# Mutating a minibinder against restriction endonuclease subunit S

The target was restriction endonuclease subunit S from the Terrabacteria group, possibly a single domain of it: MNRMKLGEILSVKHGWAFKGEYFAEDGEQSILTPGNFFEKGGFKPNNGKERYYTGVYPKEYLCHKGDLIVAMTQQAEGLLGSTALVPENDKYLHNQRIGLITCDEKRLNKLFAYYLFMTKSVREQLERSSSGTKVKHTSPEKIYDVEVEIPDVISQQKIANLLWSVDEKIANNKAINDNLPYQSLMVA

The starting binder was a 66-residue miniprotein: MSRYERILEALREELRRAPDPDEVLQKLFDTIEDFVSRGILSPEEGLRKLVEAAKIRREALKRLRQ

Co-folded model of the target and the binder:
């Protein structure tokens, strides 16, 4: 187990400030918001409340399936530091309030990082360092100061894959019972 | 201490003393996985216990290298 700061093993990029004049009720790409995150982690679809974008934007802000994103602004209690995996290619735009996490794969497994941000220890550190009174927010620099104690990367892979397989099993059973699209439940 | 926590503690103690920590670790991982899949542990609780188990295994390997 190695005690370290997250800034040693990951980086966080801000998204782009999309112009409000190009927001639309329909379109091909939607803007990620904090509402796309479950408080405990996972991607939350905005079913019927998506904010589409029809303007020009730098190509680098178009997300890919499996991109690890983090909520850096809290509109609901407990949301700060929640993570999600982008569910599909070429649909979601990386908004300024959302962080894109890139892991040093030799030291931090991406799927392990997804679960690591679900822990009470990480969430409490982000909450303590957060800014604002009504709408709390964090920053890449504050995320970098989070202290963690993590196993070697091989153990991380085993742990993350085990938890992911359980989540897939739970989501599949829920889709069968609720008659919901399997893929939309598996996005976490 | 719940019945489930007693089971996990017994496996953790077995792991600490194990002549082959990897074999016992697999048993502990399988048990934690089962508890998460059955809803006995939340996914967050499962992560904490899996990380704890990996820590104990590392400590046990250091003892054996002595």
């Amino acid at each position: 187990m190695n005690r370290m700061k997250l800034g040693e093993i990951l980086s966080v990029k801000h998204g782009w400030a999309f112009k409000g004049e190009y927001f639309a009720e329909d379109g091909e790409q939607s803007i990620l918001t904090p509402g796309n995150f479950f408080e405990k982690g996972g991607f939350k679809p905005n079913n019927g409340k998506e904010r589409y974008y029809t303007g020009v934007y730098p190509k680098e802000y178009l997300c890919h399936k499996g991109d690890l994103i983090v909520a850096m602004t809290q509109q609901a209690e407990g949301l700060l530091g929640s993570t999600a995996l982008v569910p599909e290619n070429d649909k979601y735009l990386h908004n300024q309030r959302i962080g894109l996490i890139t892991c040093d794969e030799k030291r931090l497994n991406k799927l392990f990082a997804y679960y690591l941000f679900m822990t009470k220890s990480v969430r409490e550190q982000l909450e303590r360092s957060s800014s604002g009174t009504k709408v709390k927010h964090t920053s890449p620099e504050k995320i970098y100061d989070v202290e963690v104690e993590i196993p070697d990367v091989i153990s991380q892979q085993k742990i993350a894959n085990l938890l992911w397989s359980v989540d897939e099993k739970i989501a599949n059973n829920k889709a069968i019972n609720d008659n919901l699209p399997y893929q939309s439940l598996m996005v976490a | 201490m719940s019945r489930y926590e007693r089971i996990l503690e017994a496996l953790r103690e077995e792991l600490r003393r194990a002549p082959d920590p990897d074999e016992v670790l697999q048993k502990l991982f399988d048990t934690i996985e089962d508890f998460v899949s059955r809803g006995i542990l939340s996914p967050e609780e499962g992560l904490r216990k899996l990380v704890e188990a990996a820590k104990i295994r590392r400590e046990a390997l250091k003892r054996l290298r002595q």

The site was largely helical and hydrophobic. On binder helix 2, Phe29, Glu33 and Val36 lay along target Ile159, Leu162 and Val166. On helix 3, Glu44, Leu47, Leu50 and Val51 covered a surface that included target Phe112, Tyr115, Thr119 and Leu163, while Lys55 and Arg58 met target Met1.

All structures and binding effects here were computed rather than measured, so they may be mistaken. Each design was made from, and compared with, the best one so far, called the parent sequence.

## 1. Lys55→Arg

Lys55→Arg ranked better and was carried forward. Both side chains rested against target Met1, so the contacts did not explain the gain. Arginine preserved the positive charge while spreading it over a broader, flatter group.

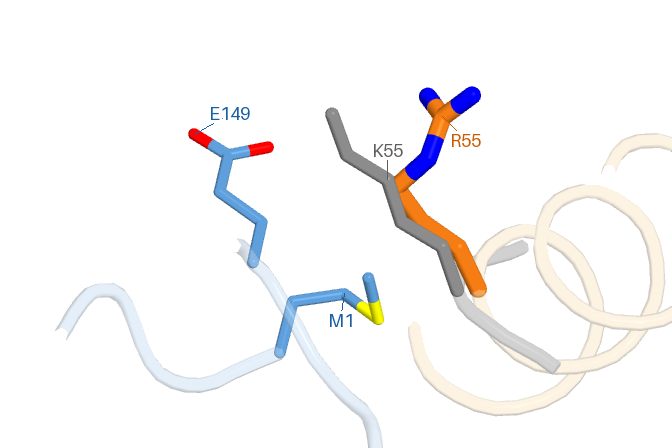
Lys55→Arg, with the old side chain in gray, the new one in orange, and target Met1 and Glu149 in blue. Each close-up shows one of several predicted models, with close polar atoms joined by dashes; the text goes by what most predictions agree on, which may be fewer bonds.

## 2. Glu33→Tyr and Ala54→Lys

With Glu33→Tyr and Ala54→Lys, predicted affinity decreased sharply, and the parent sequence stayed. Binder Glu33 had contacted target Leu162 and Val166, while Ala54 had only grazed target Ile159. The new design could not be placed reliably. Crowding by the ring or a charge beside Ile159 could have been responsible.

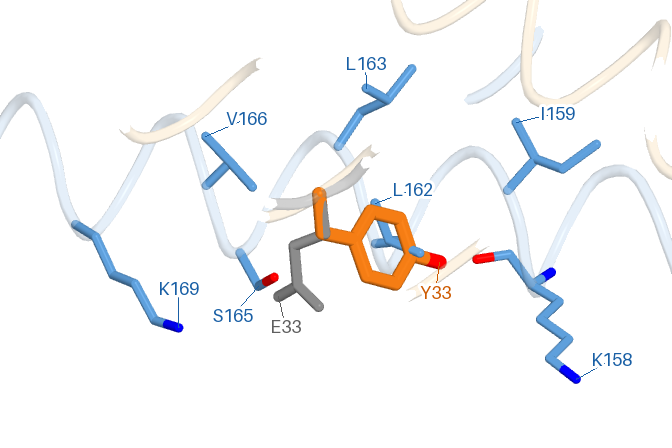
Glu33→Tyr overlaid on the parent's pose, near target Leu162, Val166 and Lys169.

## 3. Glu33→Ala and Leu47→Phe

The design with Glu33→Ala and Leu47→Phe ranked far better and became the parent sequence. Binder Leu47 had touched target Phe112, Tyr115 and Leu163; phenylalanine kept these and also reached Leu116, Thr119 and Ile159. Binder Ala33 still met target Leu162 but no longer Val166.

The ring plausibly filled the hydrophobic pocket more completely, while alanine removed a charge from a nonpolar surface. Since the mutations came together, neither could be credited alone.

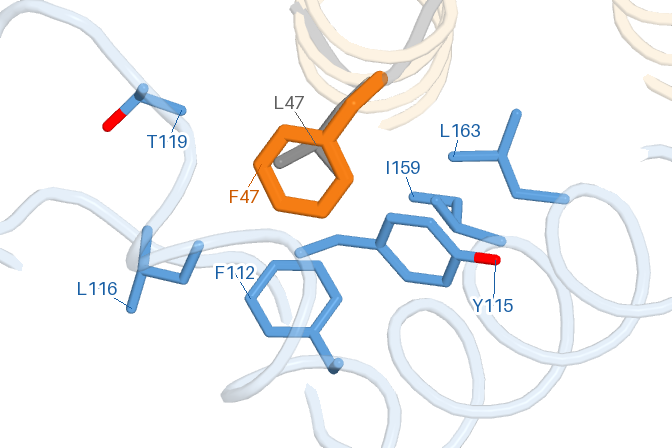
Leu47→Phe among target Phe112, Tyr115, Leu116, Thr119, Ile159 and Leu163.

## 4. Val36→Leu and Ala54→Val

Val36→Leu with Ala54→Val ranked worse and was dropped. Binder residue 36 remained on target Val166. At position 54, valine traded alanine's contact with target Pro151 for Ser155 and Ile159, and binder Phe47 lost touch with Ile159. The added bulk may have disturbed the ring's seating.

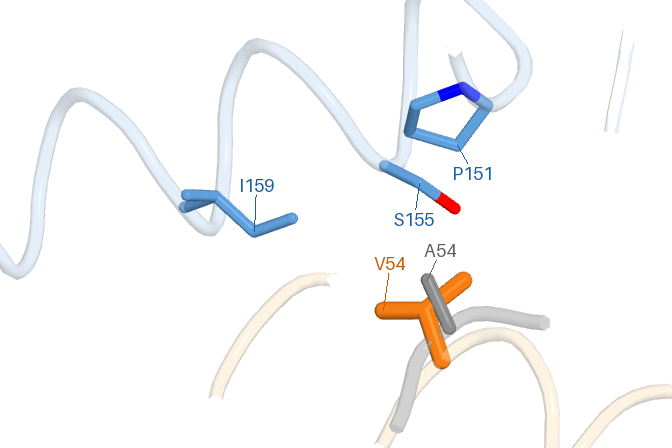
Ala54→Val beside target Pro151, Ser155 and Ile159.

## 5. Phe29→Ile and Phe47→Tyr

Combining Phe29→Ile and Phe47→Tyr greatly decreased predicted affinity, and neither was kept. No dependable binding arrangement emerged. Isoleucine may have fallen short of target Ile159 and Leu162, which binder Phe29 had covered. Tyrosine may have buried a hydroxyl in the mostly nonpolar pocket, a costly change without a hydrogen-bond partner.

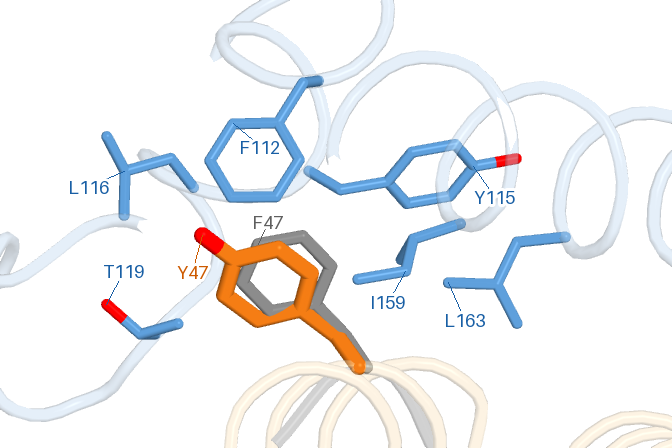
Phe47→Tyr overlaid on the parent's pose, among target Phe112, Tyr115, Leu116 and Leu163.

## 6. Ser37→Met

Ser37→Met ranked far worse, so serine stayed. It had only skimmed target Val166, whereas methionine reached target Lys169. Elsewhere, binder Arg58 gained a hydrogen bond to the backbone of target Met1. These added contacts did not account for the large decline.

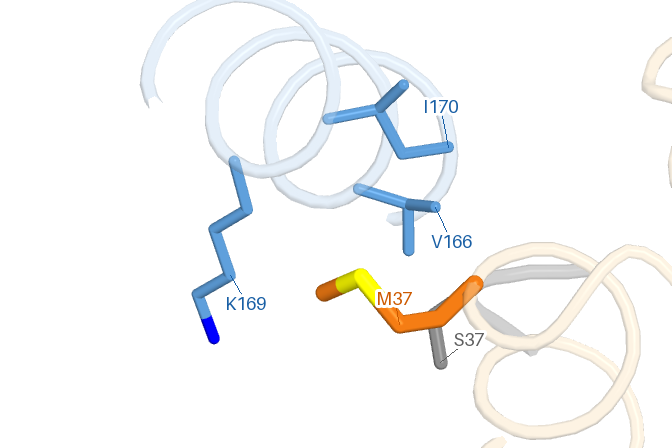
Ser37→Met near target Val166, Lys169 and Ile170.

## 7. Val36→Phe

Val36→Phe decreased predicted affinity steeply and was discarded. Valine had sat against target Val166, and the ring extended to Leu163 and Asp167 as well. It may have been too large for the gap between the helices, or it may have shielded the Asp167 carboxylate from water.

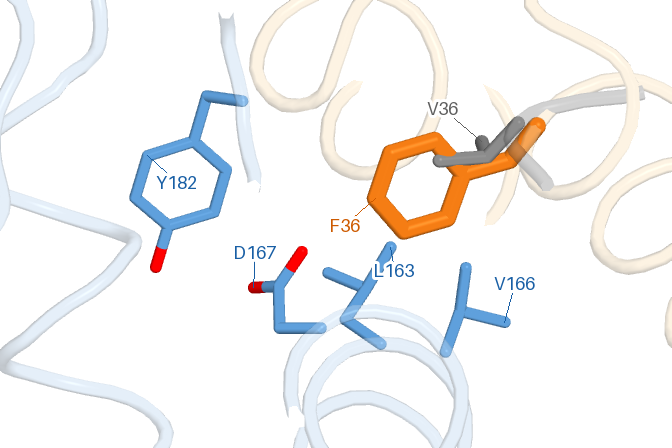
Val36→Phe with target Leu163, Val166, Asp167 and Tyr182.

## 8. Ala54→Tyr

With Ala54→Tyr, the design ranked worse and the parent sequence stood. Like valine earlier, tyrosine contacted target Ser155 and Ile159 instead of Pro151. This time the mutation came alone, giving more direct evidence that a small side chain suited this position.

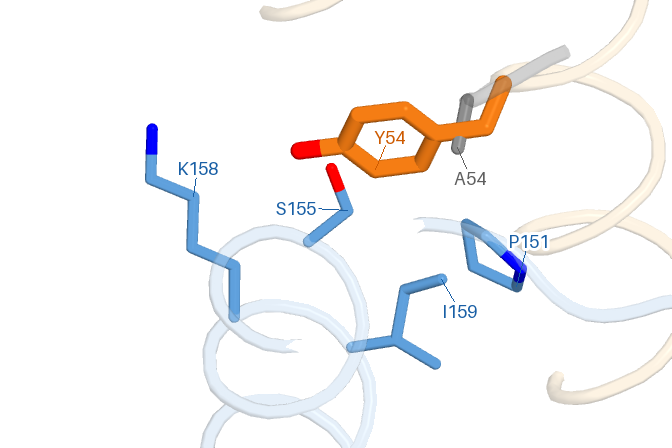
Ala54→Tyr beside target Pro151, Ser155, Lys158 and Ile159.

## 9. Phe29→Leu and Arg55→Phe

Phe29→Leu plus Arg55→Phe decreased predicted affinity and was not retained. Binder Leu29 lost target Ile159 and scarcely reached Leu162, which also slipped away from binder Leu50. In the current parent's model, Arg55 touched target Met1 and formed a salt bridge with Glu149. Phenylalanine instead lay against target Glu149, Ile150 and Pro151. Either the looser packing around Leu162 or the missing charge pair could have caused the decrease.

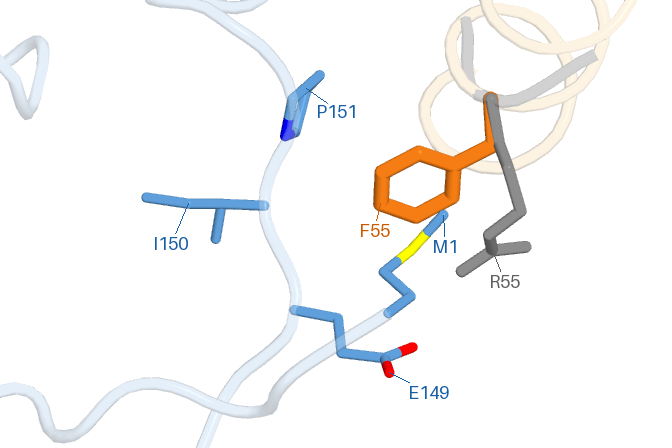
Arg55→Phe with target Met1, Glu149, Ile150 and Pro151.

## 10. Phe29→Met and Phe47→Glu

Phe29→Met and Phe47→Glu together ranked far worse and were set aside. The binder's placement was too uncertain to read contacts from. The likeliest cause was a carboxylate where Phe47 had nestled among target Phe112, Leu116 and Leu163, although losing the Phe29 ring may have contributed.

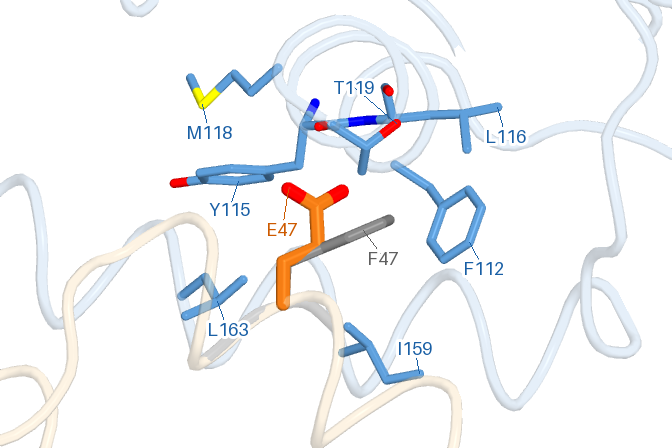
Phe47→Glu overlaid on the parent's pose, near target Phe112, Tyr115, Met118 and Leu163.

## 11. Phe47→Glu and Ala54→Asp

When Phe47→Glu was paired with Ala54→Asp, predicted affinity again decreased greatly, leaving the parent sequence in place. No trustworthy complex was obtained. Both mutations put acids where nonpolar side chains had met the target, in the pocket and beside Pro151. The cost of stripping water from those charges probably worked against this design.

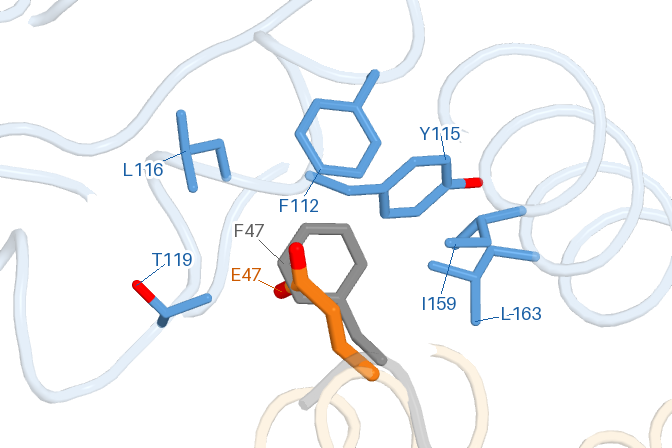
Phe47→Glu with target Phe112, Tyr115, Leu116, Thr119, Ile159 and Leu163.

## 12. Pro43→Arg and Arg58→Glu

Pro43→Arg with Arg58→Glu ranked better, and both entered the parent sequence. Binder Pro43 had only brushed target Leu163 and Asp167. Arginine formed a salt bridge with Asp167, leaned on target Met118 and hydrogen-bonded to the backbone of target loop residues Lys40 and Gly41.

Binder Arg58 had made marginal contact with target Met1 and Asp152. Glutamate settled against Met1 and hydrogen-bonded to its backbone, though it sat near the like charge of Asp152. Binder Glu44 also gained a hydrogen bond to the backbone of target Lys120. The Arg43 network was an appealing explanation, but this design did not separate the two mutations.

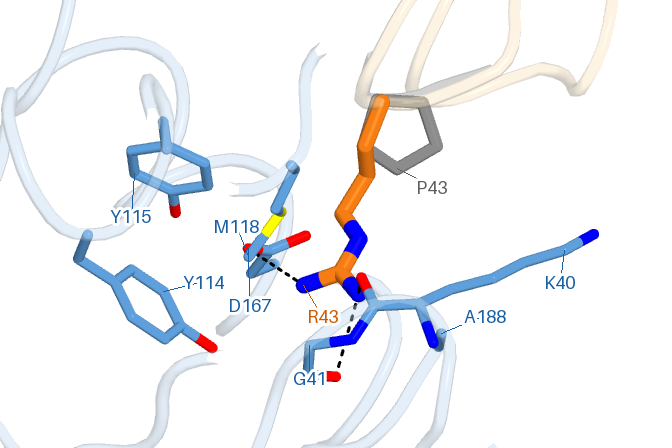
Pro43→Arg with target Lys40, Gly41, Met118 and Asp167.

## 13. Phe29→Tyr and Arg43→Gln

Phe29→Tyr and Arg43→Gln left predicted affinity about unchanged, and the parent sequence was kept. Binder Tyr29 preserved the ring's contacts with target Ile159 and Leu162. Gln43 gave up the target loop and Met118, and replaced the salt bridge to Asp167 with a hydrogen bond. A neutral partner for Asp167 may have been enough, unless tyrosine offset a loss.

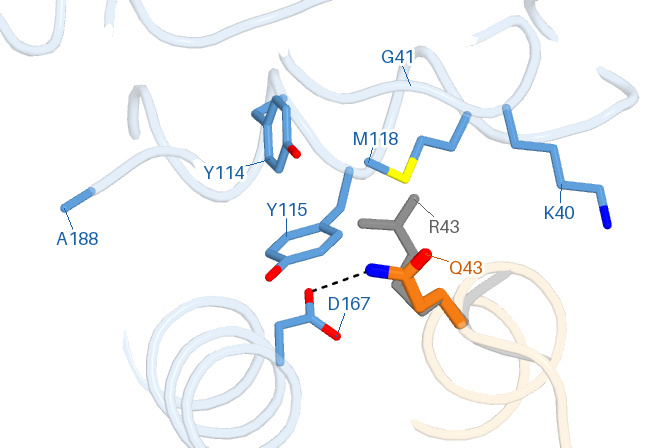
Arg43→Gln with target Lys40, Gly41, Met118 and Asp167.

## 14. Phe47→Ile

Phe47→Ile ranked about level with the parent sequence and was not adopted. Isoleucine held on to target Tyr115, Thr119 and Leu163 and added Met118, but lost Phe112, Leu116 and Ile159. Binder Arg57 gained a salt bridge with target Asp152, while Arg43 picked up target Tyr115 and lost its hydrogen bond to Gly41. A ring at position 47 was therefore dispensable in this background, perhaps because the new contacts compensated.

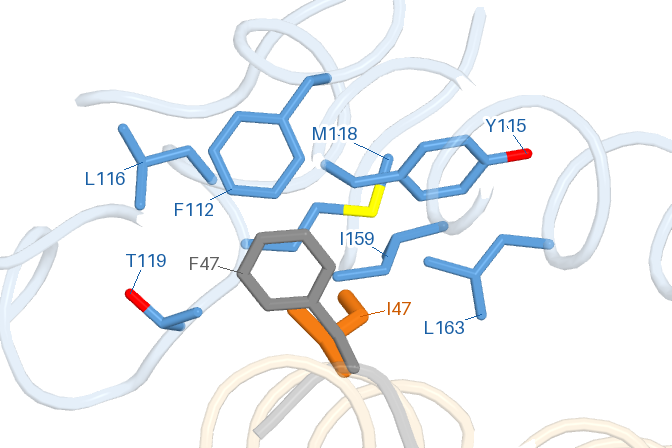
Phe47→Ile among target Phe112, Tyr115, Met118, Thr119 and Leu163.

## 15. Ser37→Ile and Glu44→Arg

Ser37→Ile with Glu44→Arg made little difference to the ranking, so neither was carried forward. Where binder Ser37 had hardly reached target Val166 and Ile170, isoleucine contacted Val166 and Lys169. Binder Arg44 stayed on target Thr119 and lay against Lys120, but its hydrogen bond moved from the backbone of Lys120 to that of Met118. Binder Arg43 also gained contact with target Tyr115. Repulsion between Arg44 and nearby target Arg123 may have cancelled any benefit.

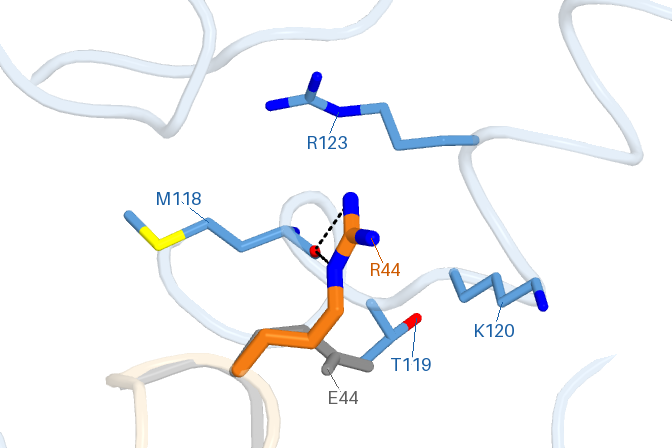
Glu44→Arg beside target Met118, Thr119, Lys120 and Arg123.

## The resulting binder

The best overall was design 12: MSRYERILEALREELRRAPDPDEVLQKLFDTIADFVSRGILSREEGFRKLVEAARIREEALKRLRQ

It carried Glu33→Ala, Pro43→Arg, Leu47→Phe, Lys55→Arg and Arg58→Glu. It ranked far better than the starting binder, and its interface was predicted with confidence.

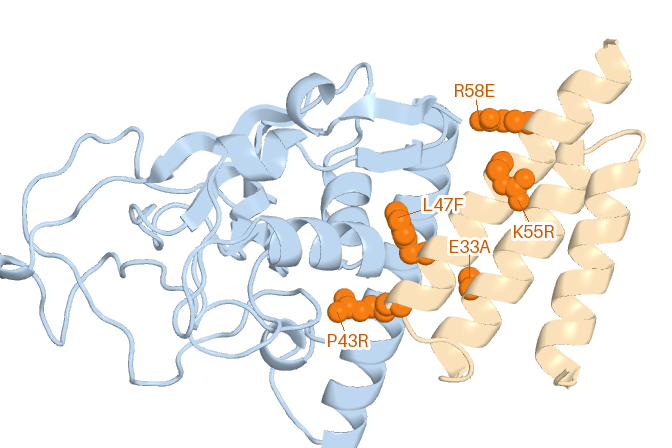
The final complex, with the target in pale blue, the binder in pale orange and the side chains changed from the start as orange spheres.

## What this target wanted

The predictions favored a hydrophobic center, with binder positions 29, 47, 50 and 51 covering target Phe112, Tyr115, Ile159, Leu162 and Leu163. Position 47 suited phenylalanine or isoleucine, and position 29 did best with an aromatic ring. Around them, the best design had compact side chains: Ala33, Val36, Ser37 and Ala54.

At the edges, the predictions favored polar residues: arginine or possibly glutamine at 43 facing target Asp167, and Arg55 near target Met1. Glu58 also met Met1, though its own contribution was never isolated.

The clearest things to avoid were phenylalanine at 36, methionine at 37 and tyrosine at 54, each of which decreased predicted affinity alone despite making new contacts. Glutamate or tyrosine at 47 and a charge at 54 also appeared unfavorable, although that evidence came only from paired mutations.